Side-chain substitutions in a minibinder against a Bacteroidota pyrophosphokinase

The target is 2-amino-4-hydroxy-6-hydroxymethyldihydropteridine pyrophosphokinase from Bacteroidota, an enzyme of folate biosynthesis. The site spans an acidic patch (E77, D95, D97), a loop running from E112 to R117, and nonpolar side chains including F123, V139 and F140. All structures and changes in binding described here are computed predictions, not measurements.

Target sequence: MEQLYLLLGGNLGDKQKIFTETERQIGLQLGEVVRKSHIYETEPWGFESDDLFWNQAMIVETALPETECLRIIHAIEEEVGRIRSNQQYSSRIIDVDILFYGDHVVNSQELEIPHPRMIGRKFVLVPLSEIASGKIHPVFGKTIAQLLTDCPDPLRVSILETPFVS

Starting sequence of the 74-residue binder: MMTKEEYVEKLKELVESWDGSGKLSDGDREAIRAAREFSDEELLELYEEIKNSPYSGYLSIVLRELIMKGVIKQ

Modelled complex:
Amino acid sequence: MEQLYLLLGGNLGDKQKIFTETERQIGLQLGEVVRKSHIYETEPWGFESDDLFWNQAMIVETALPETECLRIIHAIEEEVGRIRSNQQYSSRIIDVDILFYGDHVVNSQELEIPHPRMIGRKFVLVPLSEIASGKIHPVFGKTIAQLLTDCPDPLRVSILETPFVS
Amino acid sequence: MMTKEEYVEKLKELVESWDGSGKLSDGDREAIRAAREFSDEELLELYEEIKNSPYSGYLSIVLRELIMKGVIKQ
């Protein structure tokens, strides 16, 4: 068993239903979701975007190797995209990205693990830090918390408040 | 074959074309591969330019190569 670290992202459609269905498919096909972050919103460039991005990090216990996880993830993305009959030509309604697979380092044409852009992006590090702040990056030798502190990305990332506000 | 100046220009284009997705584009993959071809000195110069720029979101690609090559410590 390995711990598979995932980031969900999307900005189109009914994002709550999309993220819920994607989590369900992850649980059925990849393995048990043992932790998940809150959903976070990314403010768009400028004030004119009506479709804020949502990101959520998850930790999945899986018996599947990295390449099989990637194939299954692509199938989940396609299935969730097809369930929404309003597909746009070149857009997807959900992205599922592999951030880590245990402490493995993979550098192939199809797959880069750990994800090569994560430490440069707050929309990745903020949700991941909620559930894995002490995880040590196998290349950088720093915890996720340290990577977030050192991250130069100016993009604002805001926690999504729950529907139940007291 | 890509020069440092061309690499920086590619990073600017990637930032400007970003669609909000965490997925690696073909451009992102090309930037990752190109970073592997730079000398240690070129990577250090790129690091200094990128860390203070609007495209600093790509700093991790250059930093990873510096660490993997042993030019800087983890």

The binder meets the site mainly through a loop covering positions 18 to 24 and through its second and fourth helices. Each design is made from, and compared with, the current lead, which is initially the starting sequence.

The first design substitutes R to Y at position 36, in the binder's second helix, where the arginine forms a salt bridge with target E112. Relative to the current lead, it is predicted to bind worse, and it is not kept. The variant has no reliably modelled placement on the target. Tyrosine cannot supply a positive partner for E112, which may contribute to the loss.

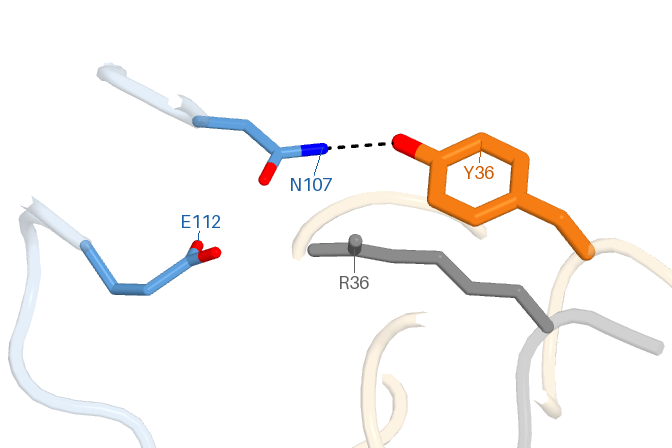
R to Y at position 36 beside target N107 and E112, with the old side chain in gray, the new one in orange and target residues in blue. Throughout, dashed lines are the polar contacts of just the one model drawn; the discussion ignores those that don't recur across predictions.

The next design combines D to L at loop position 19 with R to A at position 64 in the fourth helix. D19 only grazes target F53, whereas R64 hydrogen-bonds to N107, pairs with E112 and rests against V139. Predicted affinity turns out lower, and the lead stands. How this variant would sit is uncertain. Removing the well-connected arginine is a plausible cause, but the two substitutions are not tested apart.

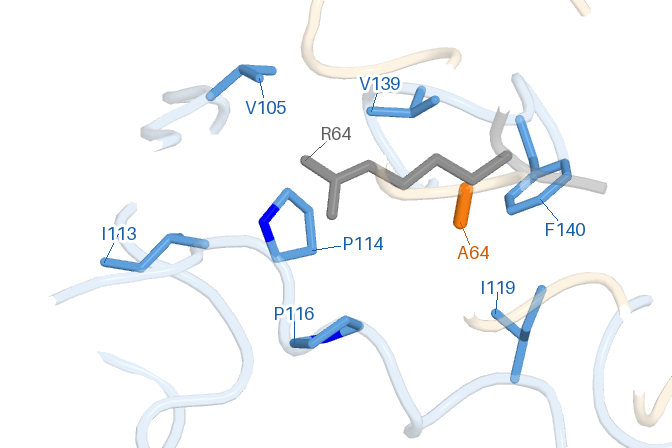
R to A at position 64, with target residues including P114, P116, V139 and F140.

In the second helix, D to A at position 28 replaces an aspartate that lies against target R117 and forms a salt bridge with it. The prediction classes the substitution as affinity-lowering, and it is dropped. No dependable model of the complex results. Alanine gives up both charge and reach toward R117, and either could matter.

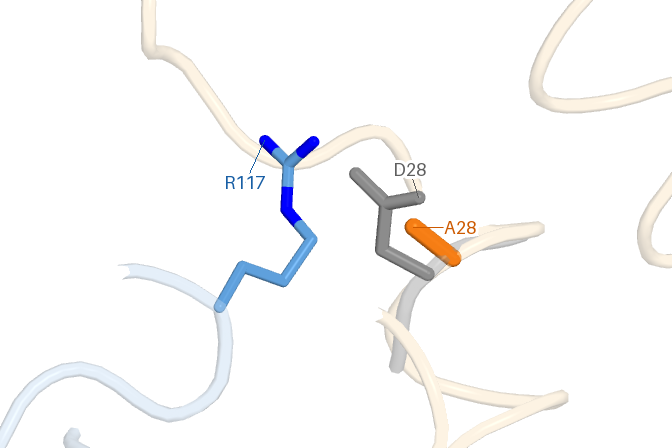
D to A at position 28 near target R117, with the variant laid onto the earlier design's pose.

D to N at position 28 replaces the same partner of R117 with a neutral side chain of similar shape. The binder is predicted to hold the target less firmly, so aspartate stays. Its placement is again unresolved. Shape alone appears insufficient to stand in for aspartate in this lead.

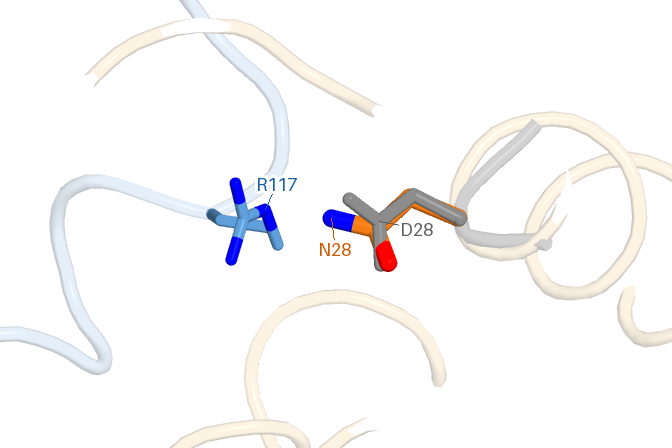
D to N at position 28, superimposed on the earlier design's pose beside target R117.

Another design pairs S to P at loop position 21 with I to R at position 61 in the fourth helix. S21 hydrogen-bonds to target D95, and I61 makes marginal contact with P116. This binder is expected to be looser than the lead and is set aside. No trustworthy arrangement emerges for it. Proline removes a hydroxyl and restricts the backbone, while arginine puts charge in place of a hydrophobic side chain, so either could be responsible.

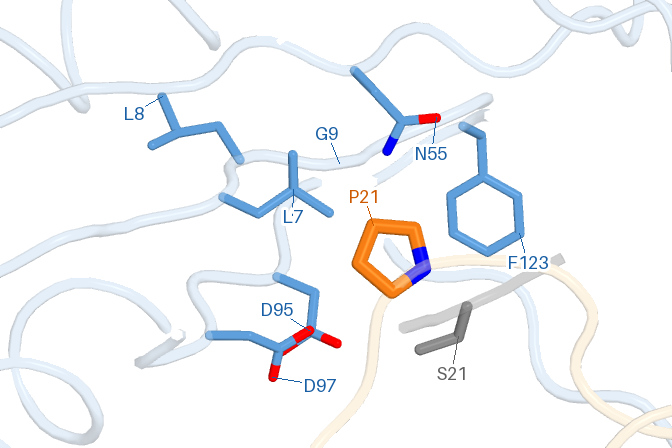
S to P at position 21, with target residues including D95, D97 and F123.

K to R at position 23 alters the loop residue facing the acidic patch. The lysine forms salt bridges with target E77 and D97, lies against D95 and hydrogen-bonds to the backbone of V96. Compared with the lead, the variant is predicted to bind better, and it becomes the current lead. Arginine keeps these interactions and adds a salt bridge with D95, while its backbone hydrogen bond moves from R117 to D97. The broad guanidinium group seems to span the clustered carboxylates better than an amine, despite the nearby positive charge of target R92.

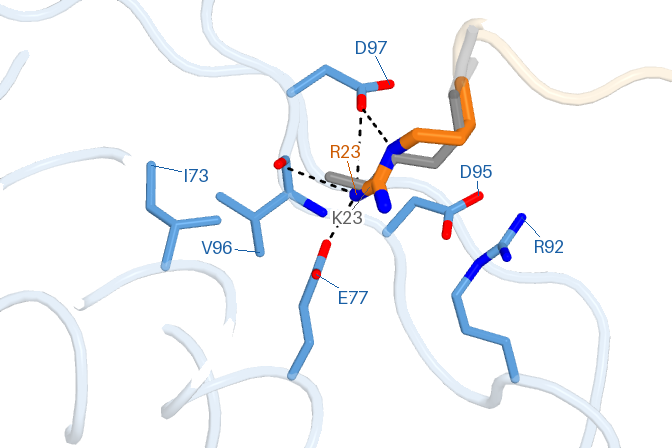
K to R at position 23, with target E77, R92, D95, V96 and D97.

R to K at position 36 changes an arginine that now contacts target N107 as well as pairing with E112. Computed affinity comes out lower, and arginine is retained. Lysine keeps the salt bridge and hydrogen-bonds to N107, but binder R23 loses its bonds to the D97 side chain and the V96 backbone, and binder Q74 leaves G141. Together with the tyrosine result, this suggests that arginine's particular geometry helps position the binder, beyond supplying charge.

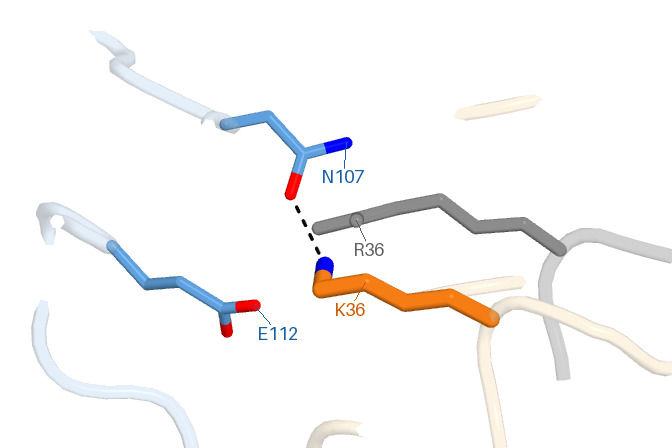
R to K at position 36, with target N107 and E112.

G to L at position 22 adds a side chain to a loop residue whose only interaction is a backbone hydrogen bond with target H115. The substitution is predicted to be strongly affinity-enhancing, and it joins R23 in the lead. Leucine keeps that bond and nestles among L7, D97, H115, R117, F123 and V124. It probably fills a partly hydrophobic pocket that glycine leaves empty, easily offsetting the loss of the backbone hydrogen bond between binder R23 and target D97.

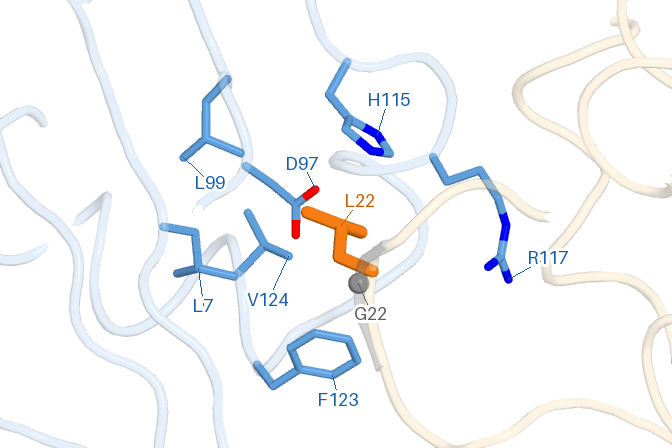
G to L at position 22, among target residues including L7, H115, F123 and V124.

D to H at position 28 revisits the aspartate, which in this lead's model only brushes target R117. The binder is expected to hold the target about as firmly, and the lead is unchanged. Histidine lies against R117, and the backbones of binder L22 and R23 gain hydrogen bonds to that residue. The D19 salt bridge with target R92 and the R23 bond to V96 disappear. Negative charge at 28 is therefore not always needed. The ring may offer packing that alanine and asparagine cannot, or the improved loop may make this position less important.

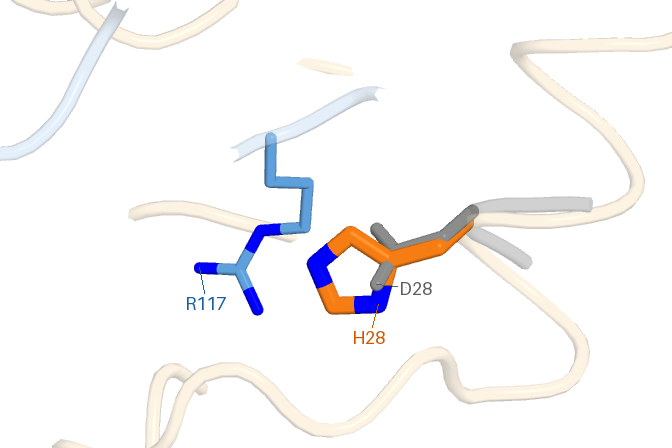
D to H at position 28, next to target R117.

L to F at position 22 is combined with R to L at position 29 in the second helix. L22 occupies the pocket by target L7, F123 and V124, and R29 hydrogen-bonds to the backbone of Q109. The modelled binder is likely much looser than the lead, and neither substitution is kept. Phenylalanine retains the pocket contacts and reaches M118, but binder R23 no longer lies against R92 and D95. L29 loses the hydrogen bond and merely skims Q109 and E112. The larger ring may displace the loop, or the lost bond may be costly; the pair does not distinguish these.

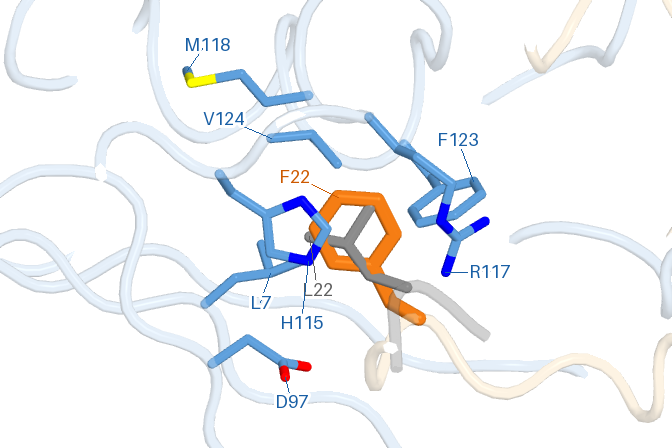
L to F at position 22, with target residues including L7, M118, F123 and V124.

At the start of the fourth helix, S to R at position 56 accompanies G to P at position 57. Neither original residue has a persistent contact with the target. Against the lead, this design is expected to bind better, and both substitutions are carried forward. R56 lies along target P152 and hydrogen-bonds to its backbone, and P57 rests on R121. Binder W18 also gains contact with L155, and the L22 backbone bonds to R117. The pair appears to extend the interface, and proline may steady the helix's first turn, but neither can be credited alone.

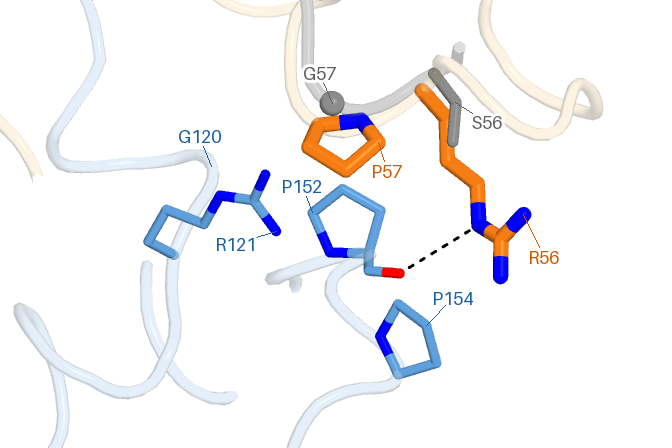
S to R at position 56 and G to P at position 57, with target G120, R121, P152 and P154.

G to L at position 20 enlarges a loop residue that lightly touches target F53 and F123. Predicted affinity turns out far lower, so glycine remains. Leucine contacts T42, P44, F53 and F123, but binder W18 leaves W45, F123 and L155 for R117 and G120. The added bulk, or the loss of glycine's backbone freedom, seems to reshape the loop at the tryptophan's expense.

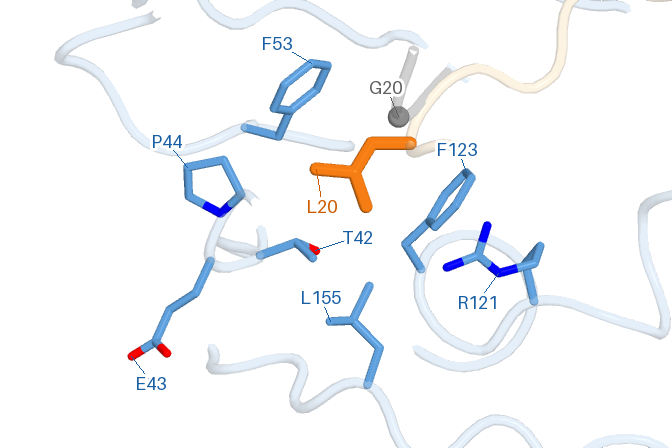
G to L at position 20, with target residues including T42, P44, F53 and F123.

R to D at position 23 reverses the charge of the residue paired with target E77, D95 and D97. The prediction marks it as strongly affinity-lowering, and it is discarded. Aspartate forms a salt bridge with R92 but loses the acidic partners and sits close to the like charges of D95 and D97. Together with the lysine comparison, this suggests that the patch calls for a long, positive side chain.

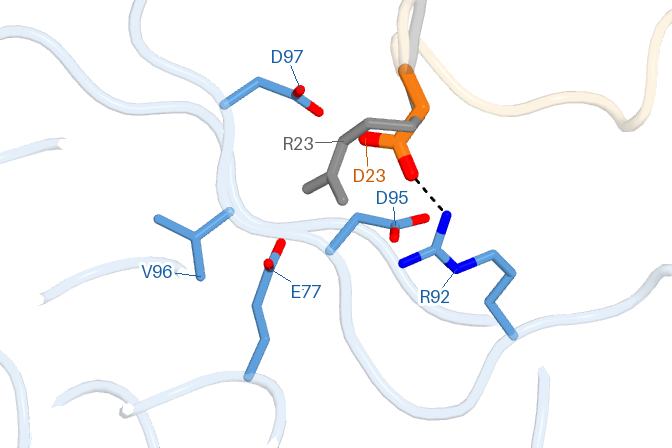
R to D at position 23, with target E77, R92, D95, V96 and D97.

In the first helix, V to I at position 15 enlarges a residue in faint contact with target W45. The binder is predicted to grip the target about as firmly as before, and valine is kept. Isoleucine has a similarly faint contact with R121. The position is probably too peripheral for an extra methyl group to matter.

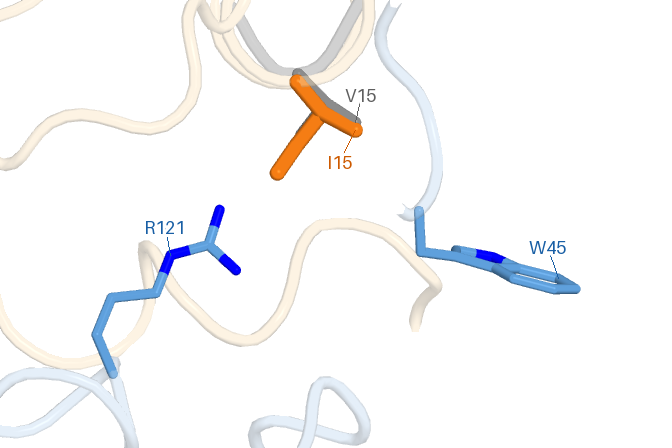
V to I at position 15, with target W45 and R121.

Q to I at position 74 changes the binder's C-terminal residue, which rests on target F140. The modelled binder is likely on par with the lead, which stays in place. Isoleucine contacts F140 and K142. Elsewhere, binder R56 reaches P154 and binder M68 reaches V139, while R36 loses its hydrogen bond to N107. These shifts may cancel, and a chain end may be too mobile to profit from extra packing.

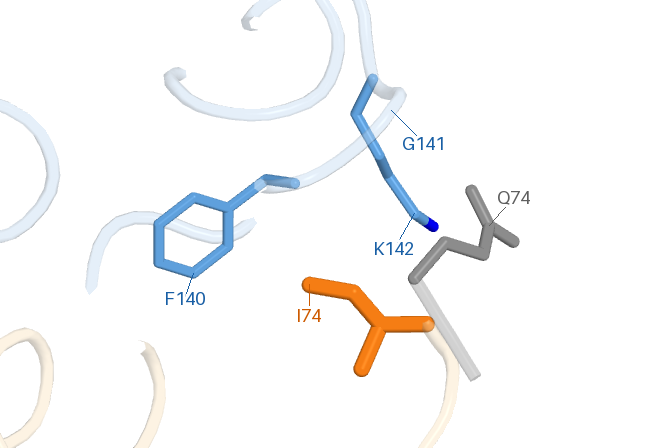
Q to I at position 74, with target F140, G141 and K142.

Y to D at position 58, in the fourth helix, replaces a tyrosine that has only glancing contact with target R117 in this lead. Relative to the lead, the variant is predicted to bind far worse, and it is not adopted. Aspartate gains salt bridges with R117 and R121, yet the backbones of binder S21 and L22 lose their hydrogen bonds to R117, and W18 loses L155. The new charge may draw R117 away from the loop, or the tyrosine may support the binder's own fold.

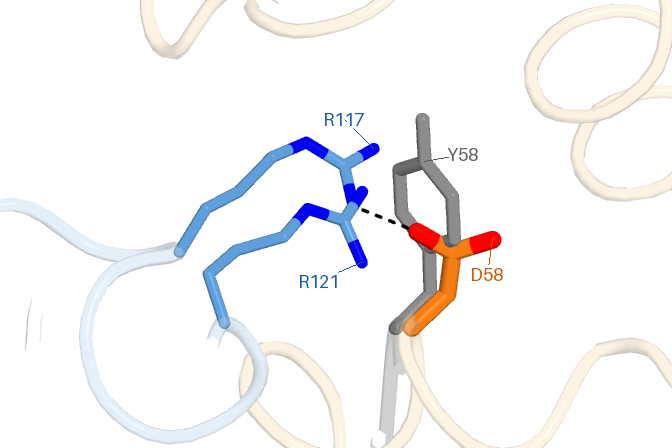
Y to D at position 58, with target R117 and R121.

I to V at position 32 shortens a second-helix residue that sits against target P116. Computed affinity is essentially unchanged, and the lead keeps isoleucine. Valine maintains the contact, suggesting that either branched hydrophobic side chain covers the proline adequately.

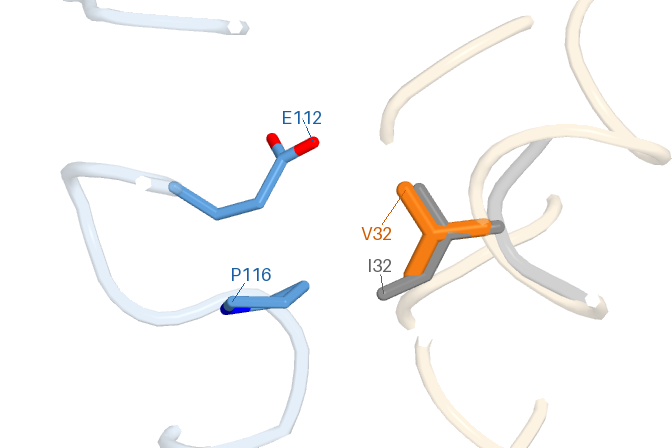
I to V at position 32, with target E112 and P116.

D to R at position 19 is paired with G to T at position 20. D19 forms a salt bridge with target R92, and G20 just grazes F53 and F123. The combination is predicted to be strongly affinity-lowering and is not retained. R19 lacks the salt bridge and makes a backbone hydrogen bond to R121, while T20 contacts T42 and F53. Binder S21 trades its F53 contact for a hydrogen bond to D95, and W18 loses F123 and L155. The displaced tryptophan echoes the result with leucine at 20, although the charge reversal may also contribute.

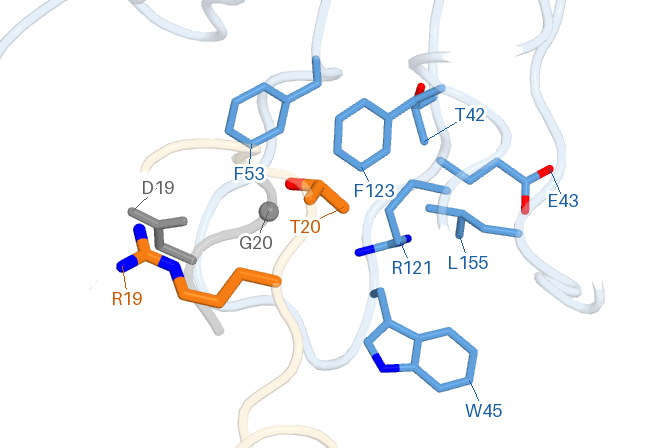
G to T at position 20 and D to R at position 19, with target residues including T42, F53, R121 and F123.

The best design overall carries G to L at position 22, K to R at position 23, S to R at position 56 and G to P at position 57. Its interface is confidently modelled, and it is predicted to bind far better than the starting design.

Final sequence: MMTKEEYVEKLKELVESWDGSLRLSDGDREAIRAAREFSDEELLELYEEIKNSPYRPYLSIVLRELIMKGVIKQ

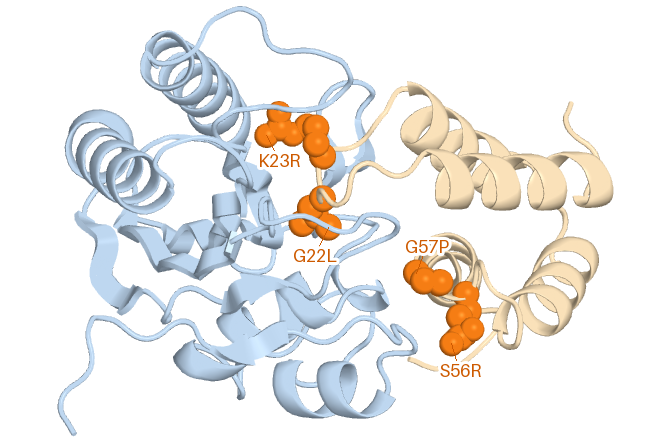
The whole final complex, with the target in pale blue, the binder in pale orange and the side chains that differ from the start as orange spheres.

For this target, the predictions favor a binder loop with leucine at 22 in the pocket by target L7, F123 and V124, and arginine at 23 across E77, D95 and D97. Glycine at 20 appears to let binder W18 lie against W45, F123 and L155. On the helices, they favor arginine at 36 and probably at 64, both facing N107 and E112, and R56 together with P57 toward P152 and R121. Aspartate suits position 28 beside R117, with histidine tolerated once L22 and R23 are present. Isoleucine or valine at 32 covers P116, and binder L63 and I67 provide untested hydrophobic contacts around F140. Positions 15 and 74 accept isoleucine without gain.

The predictions disfavor aspartate at 23 or 58, a larger residue at 20, alanine or asparagine at 28 in the starting design, and tyrosine or lysine at 36. Phenylalanine at 22 and proline at 21 are suspect, though each is tested only with a second substitution. New packing or salt bridges are not expected to help when they come at the cost of the loop's existing hold on the target.